User: The target is bacterial shikimate kinase: MHDLSPSLKNKSIFLTGFMGTGKSTIGLALAQKLNRPFIDMDAVLEKKLKSKIATIFKKKGEAFFRDEETKLLLNLVNNAPAVISTGGGIVLRAQNRALLKRGLWINLNTSSAIIEKRIEQEHTRPLLPKTKRRQVIETLLNSRRPFYALAPFQINTDSLAVDAIIHPILRVLKCHKSK

The starting nanobody, numbered sequentially like the target: QVQLQESGGGLVQAGGSLRLSCAASGSISSTYIMGWYRQAPGKEREFVAGILRNGKAFYADSVKGRFTISRDNAKNTVYLQMNSLKPEDTAVYYCAVGSELAWLTGDIDDDGGVYWGQGTQVTVSS

Predicted starting complex, target first:
């Protein structure tokens, strides 16, 4: 069942937000409901570059990664509509924000406490002690918040009850008018 | 491609002060977090302090109030001013530099996706 308004038939949906906000989980579920492809940009870049993002930053530098990220985003904006999960730092470049605005830009918000909980589950000896991870997350979120706030649509994902998150998004998509 | 040059370690009396520095050469992102770890004999490496590009600093509870981390973004250099030193501060101090992603999601055992210095010895005599 295709629940998109007529004005949104040819626009990709871009999900932004910090790491741990559920972009891939929510994005996959949303794509399935809309019968559209799901694309995880970080996974595409990791596969293309044959390395994890943190290792790419270490070996090739952040500027290199951001250039590759922008190239992929430009390609995706010009391709067939999809639901696209973006990297947590994609909003830092004005060029990327302009590209996101060409589609339907939805930002996912999650509290720093929940983000910390979601990212710590896979680490045996983390670089940062637990109490310092939350402080760093809060600081980084605050620095990025002005950019995440530029998305016209904002959805809270503190709970990953997927249907409860997807329902508000689908409602917005049915009522949205192209400007 | 990034190399870290640490300096400033040595022997000091309890109550004294030392200043460590770590200069990163090569291409380093302005968003990288810079910091310090330490490892005492027979103990695991532990976090000491870290600092974001914007100057916001984070400290282990054991050093808060005595140590001050700072950075010079133009020189890609991080400093650790260590005051009121105690024998318990005796350790090899390691500079660590890397992306926000590496610091938040990395594990020490895998280098965490960060660059590590070779370490500088700090010895505090009683």
């Amino acid at each position: 069942m295709h629940d998109l308004s007529p004005s949104l038939k040819n626009k990709s949906i871009f999900l932004t937000g910090f790491m741990g906000t559920g972009k891939s989980t929510i994005g996959l579920a949303l794509a399935q409901k809309l019968n559209r492809p799901f694309i995880d940009m970080d996974a595409v870049l990791e596969k293309k570059l044959k390395s994890k993002i943190a290792t790419i930053f270490k070996k090739k530098g952040e500027a290199f990664f951001r250039d590759e990220e922008t190239k992929l985003l430009l390609n995706l904006v010009n391709n067939a509509p999809a639901v696209i999960s973006t990297g947590g730092g994609i909003v830092l470049r004005a060029q990327n924000r302009a590209l996101l605005k060409r589609g339907l830009w939805i930002n996912l918000n999650t509290s720093s406490a929940i983000i910390e909980k979601r990212i710590e589950q896979e680490h045996t000896r983390p670089l940062l002690p637990k109490t310092k991870r939350r402080q760093v997350i809060e600081t980084l979120l605050n620095s990025r918040r002005p950019f995440y706030a530029l998305a016209p649509f904002q959805i809270n994902t503190d709970s990953l009850a997927v249907d409860a998150i997807i329902h508000p998004i689908l409602r917005v998509l049915k009522c949205h008018k192209s400007k | 491609q990034v190399q870290l040059q640490e300096s400033g370690g040595g022997l000091v009396q309890a109550g004294g002060s030392l200043r460590l520095s770590c200069a990163a050469s090569g291409s380093i992102s302005s968003t990288y977090i810079m910091g310090w770890y330490r490892q005492a004999p027979g103990k695991e490496r532990e976090f000491v302090a870290g600092i974001l590009r914007n100057g916001k600093a984070f400290y282990a509870d054991s050093v808060k109030g005595r140590f001050t981390i700072s950075r010079d973004n133009a020189k890609n250099t991080v400093y650790l001013q260590m005051n009121s030193l105690k024998p318990e501060d005796t350790a090899v101090y390691y500079c660590a530099v890397g992306s926000e992603l590496a610091w938040l999601t990395g594990d020490i055992d895998d280098d965490g996706g960060v660059y590590w210095g070779q370490g500088t010895q700090v010895t505090v005599s009683s």

Model: All structures and binding effects here are computed, not measured in a laboratory.

User: The first candidate combines S29R in CDR1 with I108G in CDR3. S29 hydrogen-bonds to target E62, while I108 rests on target P126 and L127 and pairs backbones with R125. Is stronger binding predicted?

Model: Yes, and this becomes the best design so far. R29 only grazes target K60 and G61, and G108 grazes K52, A54, T55 and R125. Binder E44 loses its salt bridge to target R125, but binder W103 gains backbone hydrogen bonds with target L127 and L128. Glycine may let CDR3 settle differently, though this candidate cannot separate the two edits.

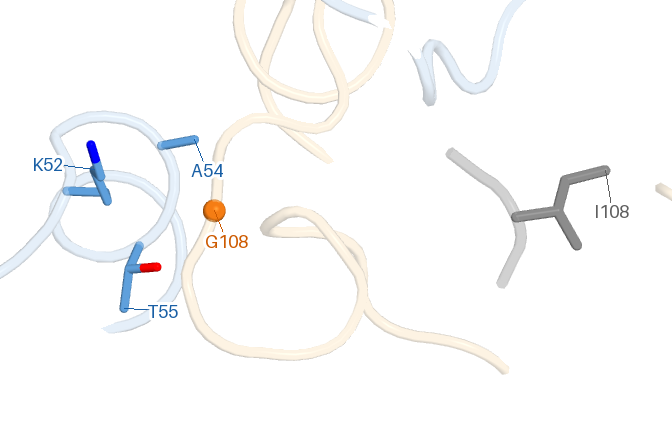
I108G near target K52, A54 and T55, with the old binder laid onto the new pose (old side chain gray, new orange, target blue). Here and below, any dashes link polar atoms that lie close in one sampled model; the text goes by what most predictions agree on, which may be fewer bonds.

User: Binder S30, in CDR1, just brushes target E62. Briefly, S30G and predicted binding?

Model: Essentially no effect, so S30 stays. Glycine brushes E62 too, suggesting that the serine hydroxyl contributes little.

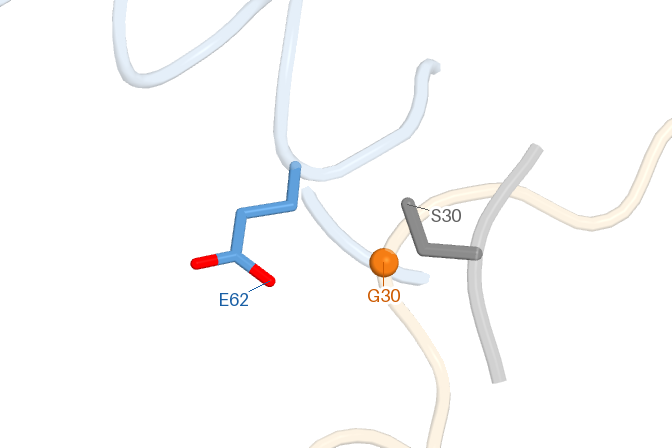
S30G beside target E62.

User: Next come Y59H in CDR2 and D109P in CDR3. Y59's backbone hydrogen-bonds to target K132, while D109 lies against target K52 and hydrogen-bonds with K52 and T55. Is this a poorer binder in the predictions?

Model: Yes, a poorer one, and neither edit is kept. H59 retains the backbone bond, but P109 makes no lasting contact. Proline lacks both a carboxylate and a backbone NH and restricts the loop, so it is the likelier cause, though it is not tested alone.

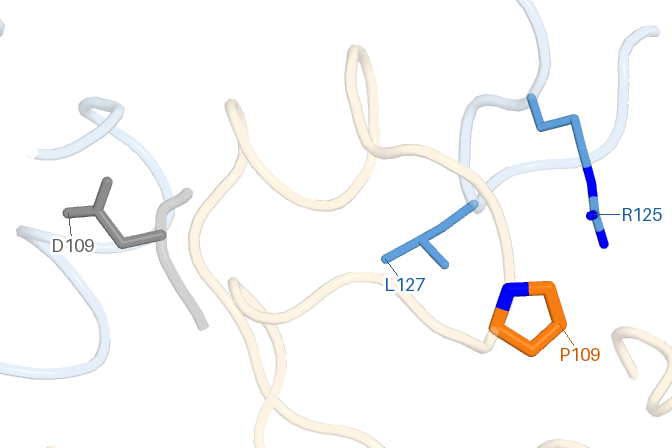
D109P with target R125 and L127, the old binder laid onto the new pose.

User: D111, in CDR3, makes only glancing contact with target K58. Is D111W expected to make the binder less effective?

Model: Yes, less effective, so it is dropped. The tryptophan lies against target R125 and L127 and hydrogen-bonds to the R125 backbone, but binder D109 loses its hold on target K52. The bulky ring may win its contacts by pulling the loop out of a better arrangement.

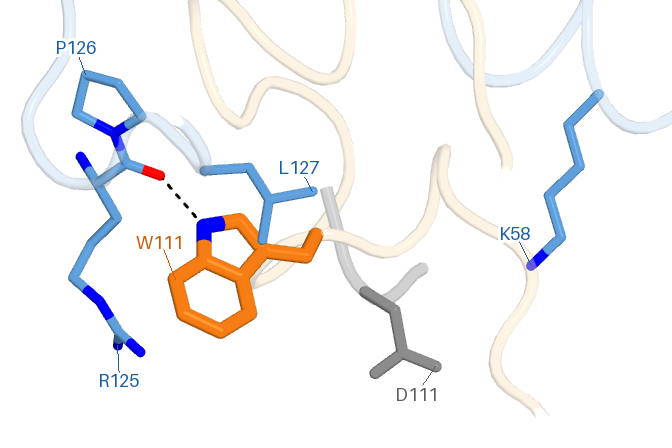
D111W with target K58, R125, P126 and L127.

User: Does Y59L, at the binder residue whose backbone bonds to target K132, make for a better predicted binder?

Model: No, it's about the same, and Y59 stays. Leucine keeps that bond, which needs no particular side chain.

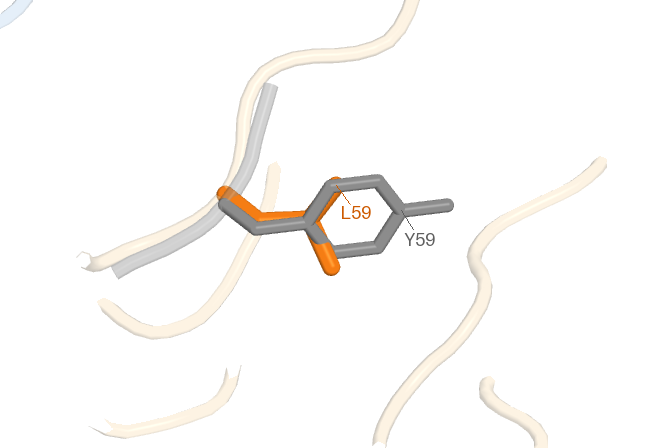
Y59L, with no target residue close enough to draw.

User: G106, in CDR3, hydrogen-bonds through its backbone to target R125. Does G106Y bring stronger computed binding than the best design so far?

Model: No, predicted binding weakens, and glycine stays. The tyrosine rests on target L127, but the R125 bond goes, and binder W103 and L104 lose contacts with target L128. The loop probably needs glycine's small size or backbone freedom here.

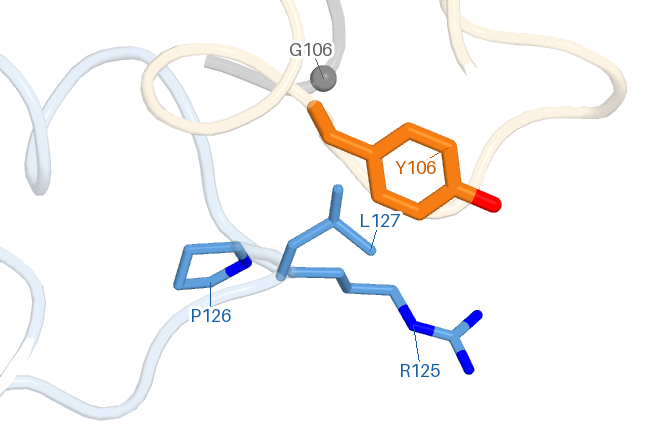
G106Y with target R125, P126 and L127.

User: Its binder neighbor T105 sits against target H123. What does T105D do to modelled binding?

Model: It impairs it and is not kept. Aspartate scarcely reaches H123, and binder W103 and L104 again lose contacts with target L128. Replacing a branched, partly nonpolar side chain with a charged one may unsettle this stretch of CDR3.

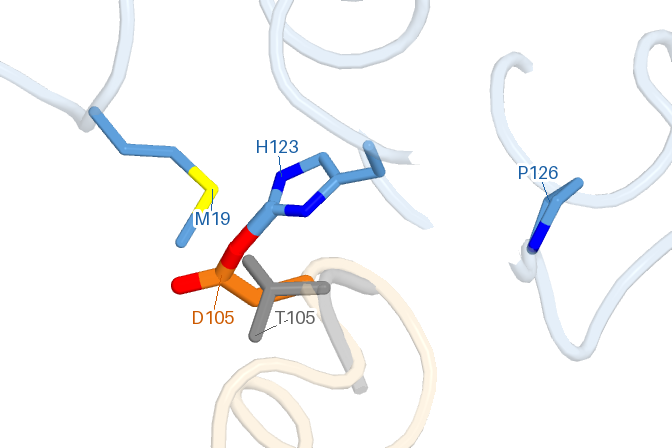
T105D with target M19, H123 and P126.

User: R29S would restore the binder's original serine, where arginine only grazes target K60 and G61. Is that predicted to be a poorer binder?

Model: No, an equivalent one, so R29 remains. Serine recovers its hydrogen bond to target E62 without apparent benefit. Since this candidate differs from the start only by I108G, that edit likely accounts for the first improvement.

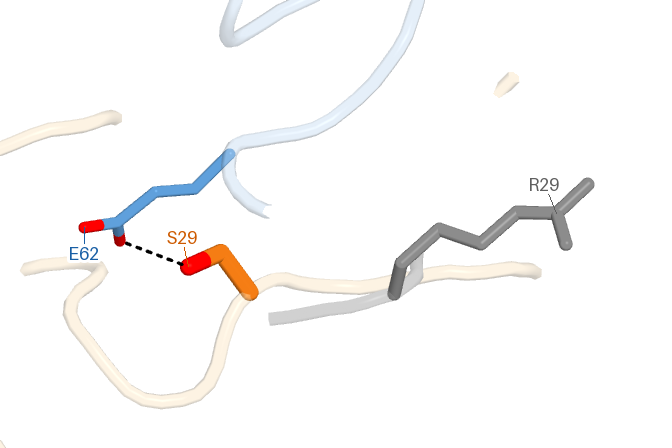
R29S near target E62, with the old binder laid onto the new pose.

User: Now take G106Y together with G108I. Binder G106 has its backbone bond to target R125, and G108 lightly touches target K52, A54, T55 and R125. Is the pair expected to render the binder less effective?

Model: Yes, and both glycines stay. Y106 meets target A54 and pairs backbones with L127, while I108 regains its bond with R125. However, binder W103 loses its backbone bonds to target L127 and L128, which seem to matter more. G106Y is already unfavorable alone, so the isoleucine's share is uncertain.

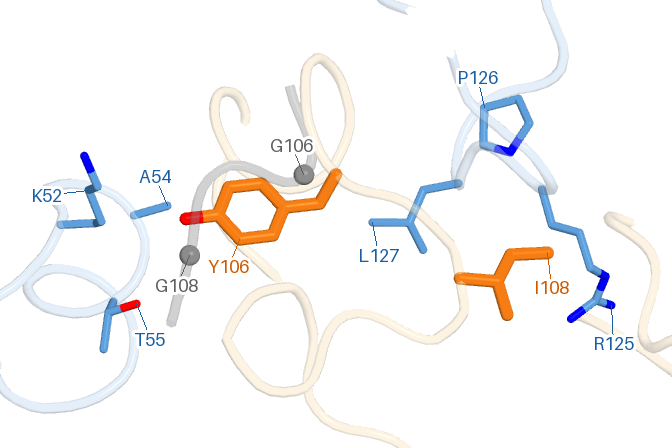
G106Y and G108I with target K52, A54, T55, R125, P126 and L127.

User: L52, in CDR2, rests against target T139. Does L52N make this a better binder in the model?

Model: No, a far worse one, so L52 stays. Asparagine hardly touches T139, binder K56 loses contact with it too, and the salt bridge from binder E100 to target R144 disappears. A polar amide probably cannot replace leucine's nonpolar fit against this helix.

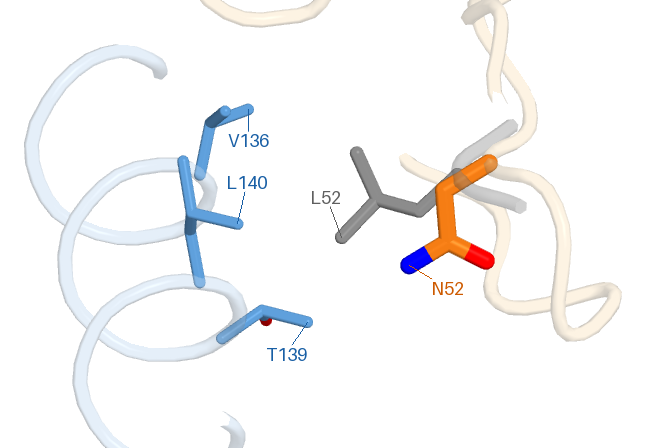
L52N with target V136, T139 and L140.

User: Y115, at the end of CDR3, lies against target K58 and hydrogen-bonds to its backbone. Does Y115G strengthen predicted binding?

Model: Yes, stronger binding is predicted, making this the best design so far. Glycine barely reaches K58, but binder V2 now packs against that lysine, and binder D107 forms a salt bridge with target K52. Removing the ring may let neighboring parts of the binder fit more closely.

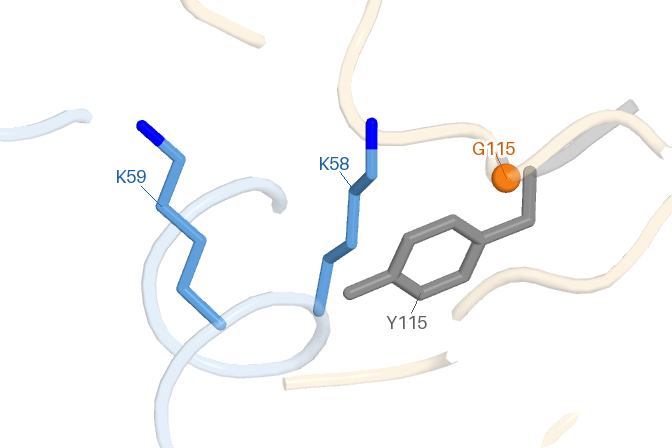
Y115G with target K58 and K59.

User: Back to binder L52, still against target T139. Briefly, L52Y and computed binding?

Model: It impairs it severely and is discarded. No reliable pose emerges, so its contacts are unknown. Tyrosine may be too large, and together with the asparagine result this suggests that the site needs both leucine's size and its nonpolar character.

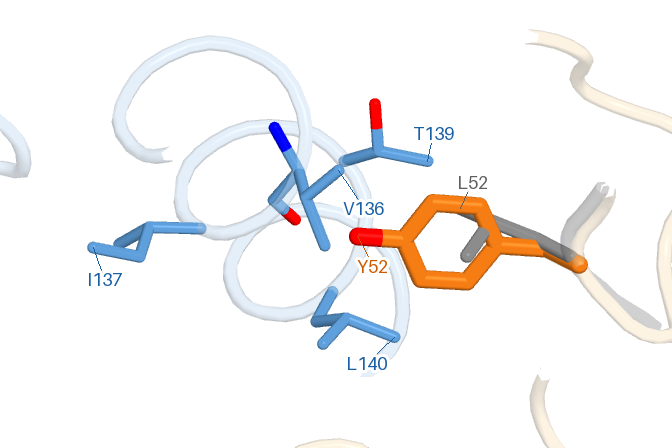
L52Y laid onto the earlier design's pose, with target V136, I137, T139 and L140.

User: Is S30R, replacing the binder serine that brushes target E62, predicted to bind more poorly than the best design so far?

Model: Yes, more poorly, so serine stays. Despite its opposite charge, arginine forms no salt bridge with E62. Farther off, binder F58 loses contact with target K132, and binder L101 with target A54. The local contacts don't explain the decline.

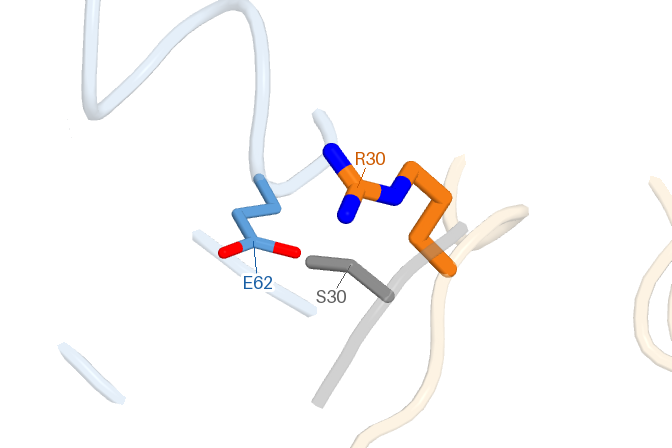
S30R beside target E62.

User: Does Y59W, at the binder's backbone bond to target K132, make it less effective in the predictions?

Model: No, about equally effective, and Y59 is retained. Tryptophan only skims K132 and the bond is gone, so neither that bond nor the tyrosine appears essential.

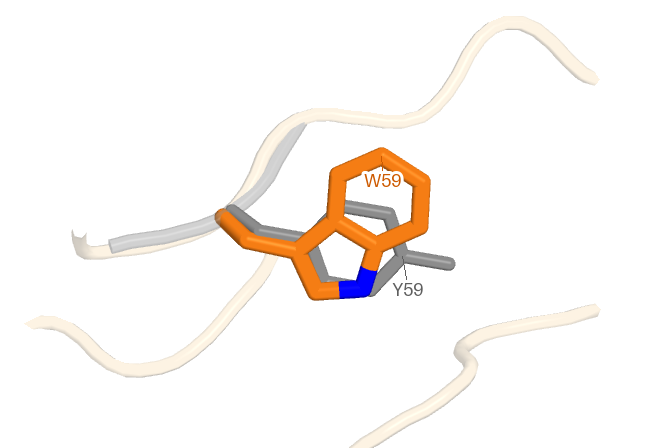
Y59W, with no target residue near enough to draw.

User: S27, in CDR1, hydrogen-bonds to the backbone of target K58. Does S27D give a better predicted binder?

Model: No, it's much the same, so it is not adopted. Aspartate instead touches target G61 and hydrogen-bonds to the backbones of E62 and A63, apparently an even trade.

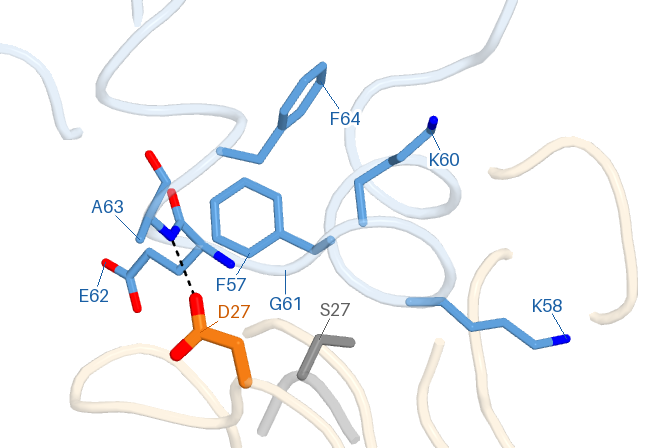
S27D with target F57, K58, K60, G61, E62, A63 and F64.

User: Which design comes out best, and what does this target want from a binder?

Model: The best carries S29R, I108G and Y115G, and is predicted to bind better than the start, with a confidently modelled interface: QVQLQESGGGLVQAGGSLRLSCAASGSIRSTYIMGWYRQAPGKEREFVAGILRNGKAFYADSVKGRFTISRDNAKNTVYLQMNSLKPEDTAVYYCAVGSELAWLTGDGDDDGGVGWGQGTQVTVSS

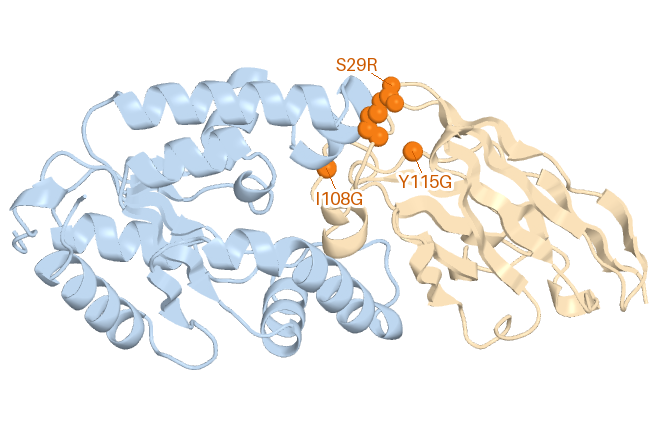
The final complex, with the target pale blue, the binder pale orange and the side chains that differ from the start as orange spheres.

The predictions favor a nonpolar center with polar contacts around it. Binder L101 covers target M19, I53 and A54, L104 meets F18, M19, L128 and I137, and W103 both packs and pairs backbones with L127 and L128. Around them, binder E100, D107 and D111 form salt bridges with target R144, K52 and K58, respectively. Of these binder positions only 111 is varied, so the others' importance is inferred from their contacts.

Among the residues tried, the predictions favor leucine at binder position 52, against target T139, threonine at 105, glycine at 106, 108 and 115, and aspartate at 111 and probably 109. Binder positions 27, 29 and 59 tolerate the single edits tried. The edits to avoid are asparagine or tyrosine at 52, arginine at 30, aspartate at 105, probably proline at 109, and large rings at 106 or 111, which gain contacts of their own while costing others along CDR3.